Fitting a nanobody to a MoaF-like protein

How can a binder cover a greasy surface without stranding the charges scattered across it? That was the problem at this site on a MoaF-like domain-containing protein from Bacteroidota, where aromatic and aliphatic side chains lay among glutamates, largely on strands. Every structure and outcome here came from computation, and none was checked by experiment.

The target sequence was: MDKYRNPIFSCLMAVIFWNCSPNSSPKSEGLISKTLEYDYGESVYHLTIESDSTLHWTAVQGTEKGLQGREIYRANWISKDKLFITWGEENGTGVSQVLDFEKGKVFNHLLFGRELYAGEGSIKIVKDSL

The starting nanobody was: QVQLVESGGGLVQPGGSLRLSCAASGFTLKYHNVNWYRQVPGQGLEWVTSINRLGGTGYADSVKGRFTVSRDNPKSTVSLQMNSLKPEDTGVYYCMAALPRFNGNKHWGQGTQVTVSS

Co-folded model of the target and the binder:
């Protein structure tokens, strides 16, 4: 009856916590060094996945033209052709997106403080490292 | 409840000045990029100027050096100072607020008439 409260259970819990360690890096392989074009109509952005944890974006058309940033992101594939990617920006903007490469769409959620906005646009790959 | 209202239009002689105001209520303007457009008689809607959420500005060539856009986020307003006005500046001026990185999520004002005539 007391075997389930044995120190062995505590060691198994510790092993489980080891598997949850920082080794759970974002899964963006296949996109590194690629540039994505985000088309929201009047505004267009380019976003380059630089590494497994960093991206760089530039506003190339619209009211924000010339603005840019380098951000730490987290991502994982939720299916073969859909990427969930999230980052925060230094100005306090939170960005969460689902990129649907099959349909060429981005589903975009922005967080400004407590204000949440949801919208969508088009995406395509415009630069490949090879 | 979301509202964007222009004011400050009117009749002015060539070479005169006007200051337009665009006041927001029901949403937080500081997160928006703001554009001014005008509808000139006999022409379509023409972009005039913009101010982004970080304060960067842009101007159409026809108004550079004469118009100045500014924002006052605590007062939820954007202002357009128009100097050295010309008859070709006559039109209905609209402000439009849009979030960055969205399609179709725009707030338009009702417009304010500017008439430059002797």

Numbering ran sequentially along each chain, without an antibody scheme. Each round made substitutions in the current lead, initially the starting nanobody, and was judged against it.

We began in CDR1. Following Y31->E, predicted binding was reduced. The tyrosine had rested against target F112 and E115, and the variant could not be placed with confidence. An acid beside E115 may have been unwelcome, but there were no reliable contacts to show it.

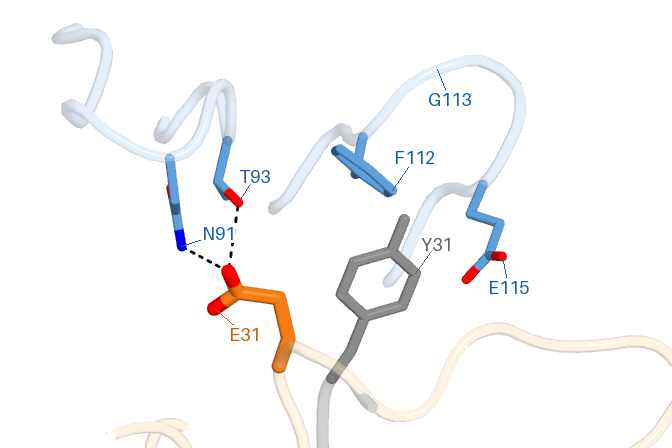
Y31->E near target F112 and E115, with the old side chain gray, the new one orange and target residues blue. Only one of the repeated predictions is pictured each time, with dashes for its possible hydrogen bonds; some don't hold up in repeat predictions, and the text doesn't count them.

Next came N33->R in CDR1 with R53->N in CDR2, and the computed verdict was strongly detrimental. Binder N33 had touched target T63 and hydrogen-bonded to E64, while R53 had formed a salt bridge with that same glutamate. Again no dependable pose emerged, and neither substitution could be blamed alone.

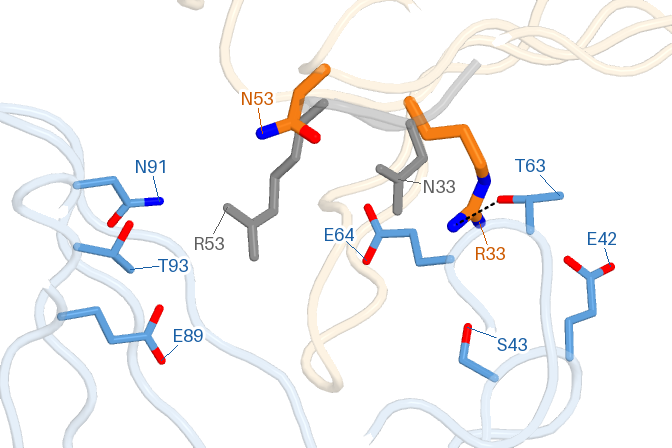
N33->R and R53->N near target T63, E64 and E89.

In CDR3, F102->E left the binder about as sticky as before in the model. The phenylalanine had lain across target L110, Y117, A118 and G119, whereas the glutamate only grazed Y40, S43 and A118. The contacts did not explain why losing that packing cost so little.

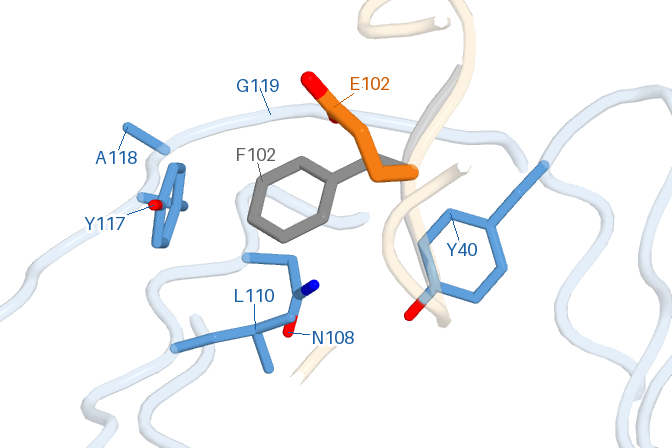
F102->E near target Y40, L110, Y117 and A118.

Following F102->M, predicted binding was enhanced. Methionine kept the contacts with target L110, Y117 and A118, though not G119. Perhaps a flexible, nonpolar chain settled into this patch more comfortably than a rigid ring. The variant became the current lead.

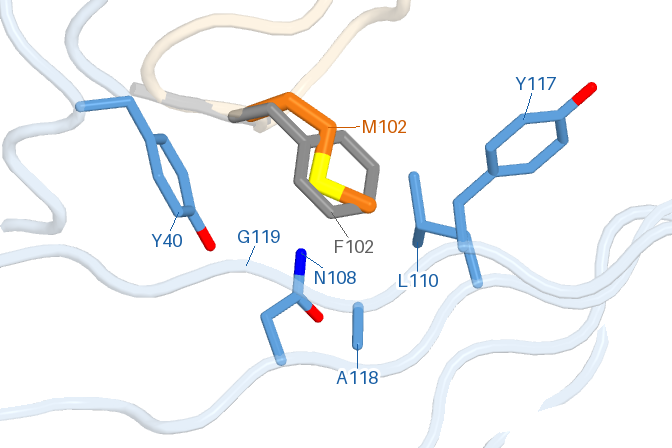
F102->M near target L110, Y117, A118 and G119.

For R53->Q, the computed verdict was strongly detrimental. In the current lead, this arginine formed salt bridges with both target E64 and E89. Glutamine offered just a hydrogen bond to E64, and binder N33 and N52 lost their hold on that residue too. The positive charge plausibly helped organize this acidic corner.

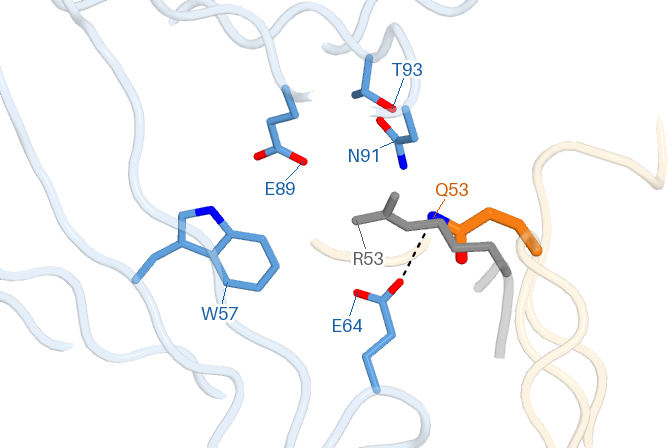
R53->Q near target E64 and E89.

Y31->K made the binder less sticky in the model. Lysine kept the tyrosine's contact with target F112, adding a salt bridge to E115 and a hydrogen bond to Y117. Meanwhile, binder L99 lost its packing on target F112, and binder R101 on target L110. The new polar bonds may not have repaid those losses.

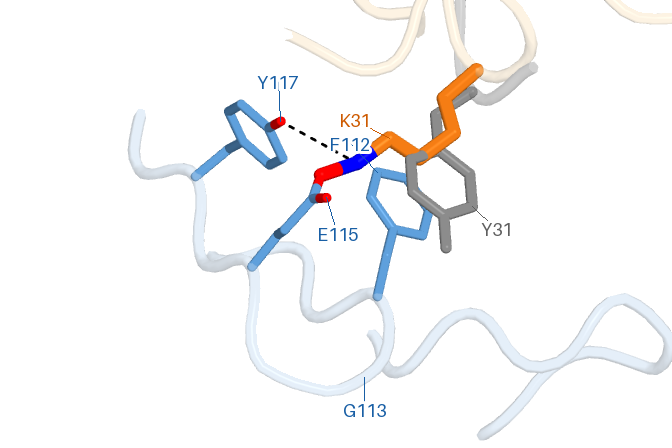
Y31->K near target F112, E115 and Y117.

Following Y31->R together with N35->Y, predicted binding was reduced. The arginine touched target F112 and paired with E115, while the new tyrosine packed against target T63 in place of the asparagine's hydrogen bond. Other hydrogen bonds appeared, but binder R53 lost target E89 and binder R101 lost target L110. The cost could not be divided between the substitutions, although pairing with E115 had again brought no net gain.

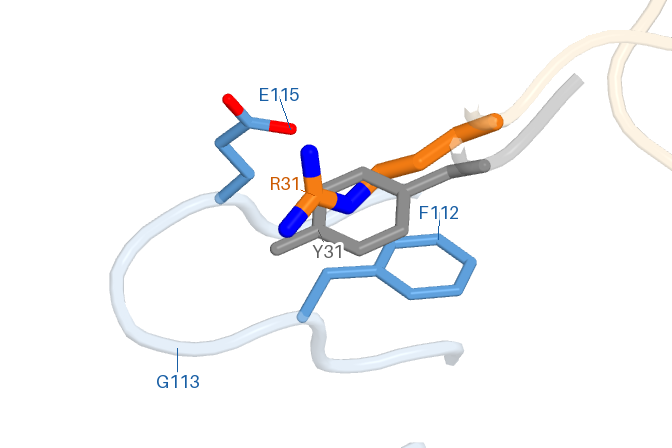
Y31->R near target F112 and E115.

For R101->Y with M102->I, both in CDR3, the computed verdict was detrimental. The arginine had packed against target Y40, Y45 and L110 and formed a salt bridge with E89. Tyrosine occupied much the same site, with a hydrogen bond replacing that bridge. Isoleucine kept target L110 and touched G119, but gave up Y117 and A118. Either change might have been responsible.

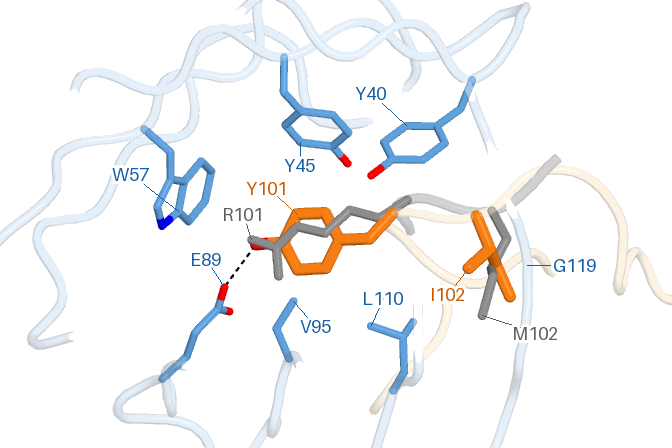
R101->Y and M102->I near target Y45, E89, L110 and G119.

Y31->Q left the binder much less sticky in the model. Glutamine still touched target F112 and added a hydrogen bond to T93, while binder N52 slipped off target E64. A polar amide may have been a poor partner for F112, but these modest changes did not account for so large a drop.

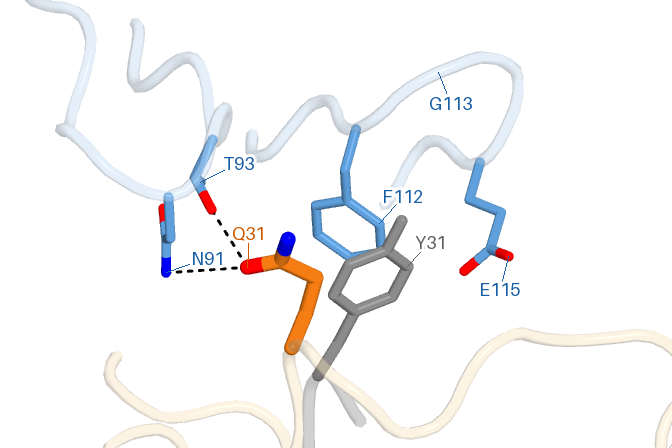
Y31->Q near target T93 and F112.

Following R53->Y, predicted binding was reduced. The ring preserved packing against target E64 but could replace neither salt bridge, and binder L99 lost contact with target F112. Taken with the glutamine result, this suggested that charge mattered here, with packing only a partial substitute.

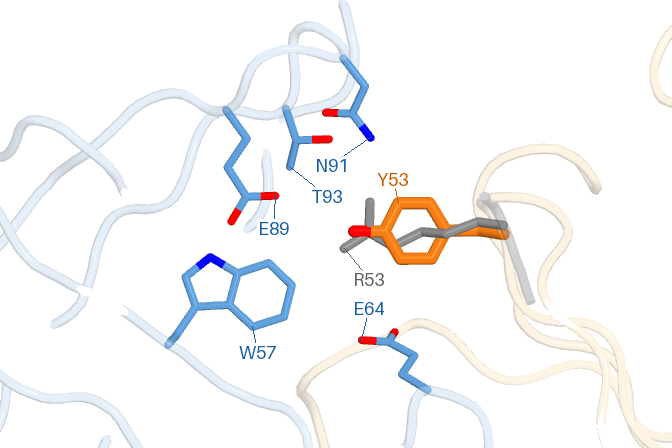
R53->Y near target E64 and E89.

For Y31->F with R101->Y, the computed verdict was essentially neutral. Phenylalanine retained target F112 and reached G92. The new tyrosine again hydrogen-bonded to target E89 in place of the salt bridge, while packing among Y40, Y45, V95 and L110. This hinted that isoleucine had been the liability in the earlier pair, although a gain from phenylalanine could have masked a cost from tyrosine. The current lead stood.

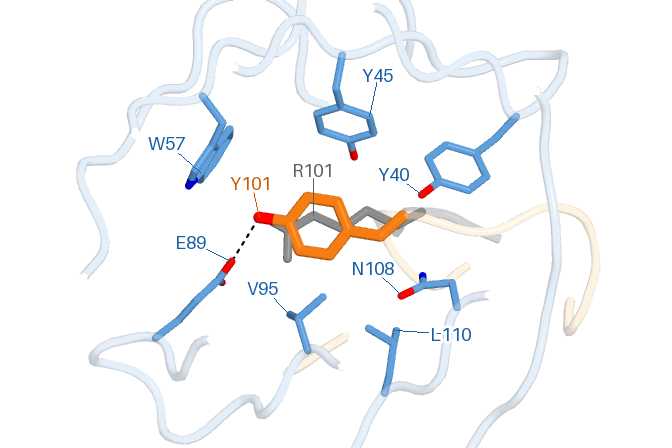
R101->Y near target Y40, Y45, E89, V95 and L110.

Y31->L rendered the binder less sticky in the model. Leucine still met target F112, but the acidic corner loosened despite new packing elsewhere: binder N33 lost its hydrogen bond to target E64, and N52 and R53 parted from target E64 and E89, respectively. Being nonpolar was apparently not enough at position 31.

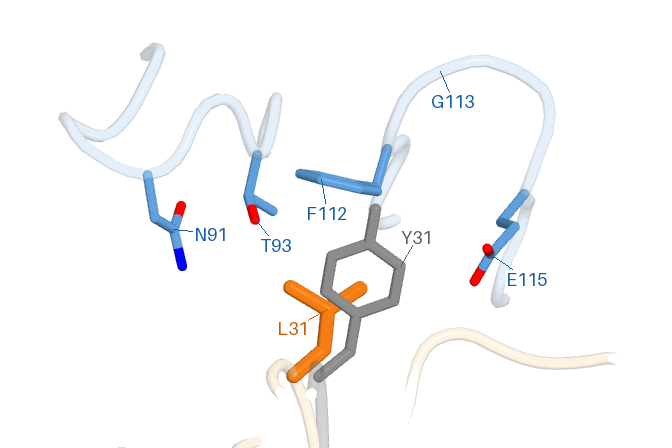
Y31->L near target T93, F112 and E115.

Following L99->F in CDR3, predicted binding was reduced. Both side chains packed against target F112 and Y117, and binder N105 even gained a hydrogen bond to the backbone of target A118. The ring may have been too bulky, but the contacts gave no clear reason.

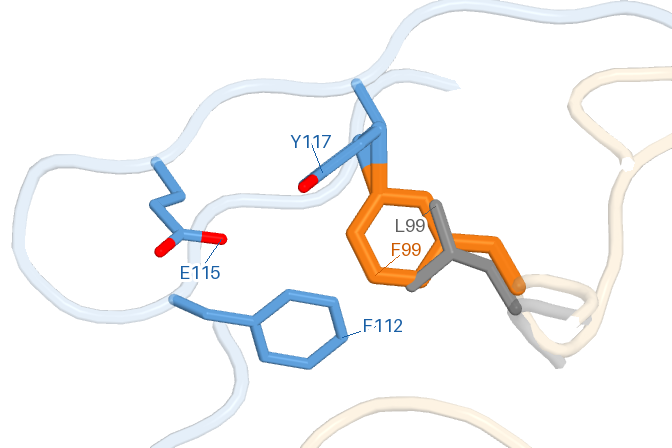
L99->F near target F112 and Y117.

For A98->E, also in CDR3, the computed verdict was beneficial. Alanine had made no lasting contact, and the glutamate sat near target E42, where like charges should repel. Elsewhere, binder R53 traded its salt bridge with target E89 for a hydrogen bond to T93, binder L54 reached target N91, and binder L99 left target F112. These shifts did not readily explain the gain, but the variant became the current lead.

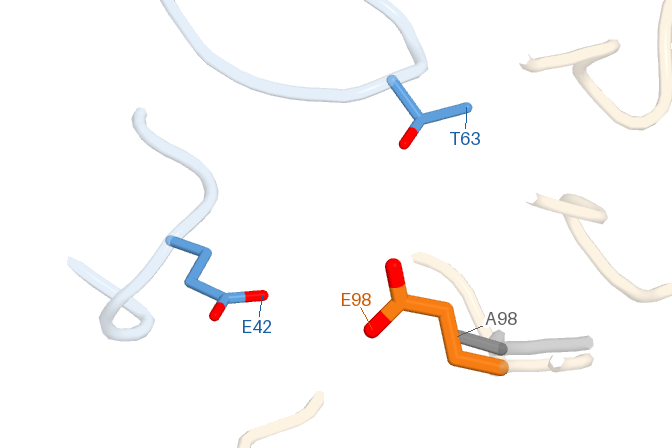
A98->E near target E42 and T63.

Y31->M with L54->Y made the binder stickier in the model. At position 31, packing moved from target F112 and E115 to F112 and Y117. In CDR2, the new tyrosine kept leucine's contacts with target L67 and N91, reached E90, and hydrogen-bonded to the backbone of E90 and N91. Binder T28 and K30 also gained contacts, while R53 let go of target T93. Either substitution could have driven the improvement, and both were kept.

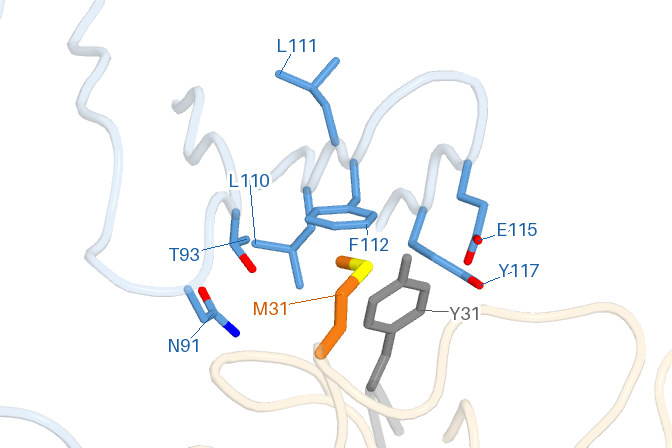
Y31->M near target F112, E115 and Y117.

That variant was the best overall, carrying Y31->M, L54->Y, A98->E and F102->M. It was predicted to bind far better than the start, with a confidently modelled interface in which binder R53 again reached target E89 and binder E98 hydrogen-bonded to target T63.

Its sequence was: QVQLVESGGGLVQPGGSLRLSCAASGFTLKMHNVNWYRQVPGQGLEWVTSINRYGGTGYADSVKGRFTVSRDNPKSTVSLQMNSLKPEDTGVYYCMAELPRMNGNKHWGQGTQVTVSS

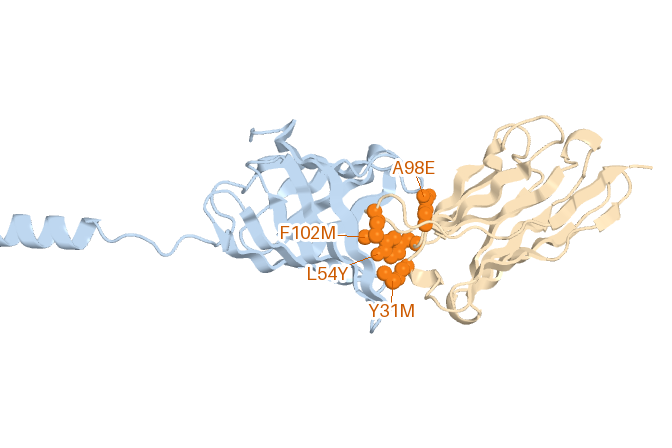
The whole final complex, with the target pale blue, the binder pale orange and side chains that differ from the start as orange spheres.

So what did this target want? Over its L110, F112 and Y117, the predictions favored nonpolar side chains of particular shapes: methionine at binder position 102, leucine rather than phenylalanine at 99, and methionine or an aromatic ring at 31. Methionine at 31 was supported only alongside tyrosine at 54, which engaged the target's E90 and N91 loop.

Around the target's acids, the predictions favored arginine at 53 for E64 and E89, with binder N33 and N35 hydrogen-bonding to target E64 and T63 and binder K106 pairing with target E42. Position 101 held a large side chain able to both pack and bond to target E89, either arginine or possibly tyrosine. Glutamate was favored over alanine at 98, for unclear reasons. The choices to avoid were a neutral residue at 53 and a charge, glutamine or leucine at 31, even where the substitution offered a new salt bridge.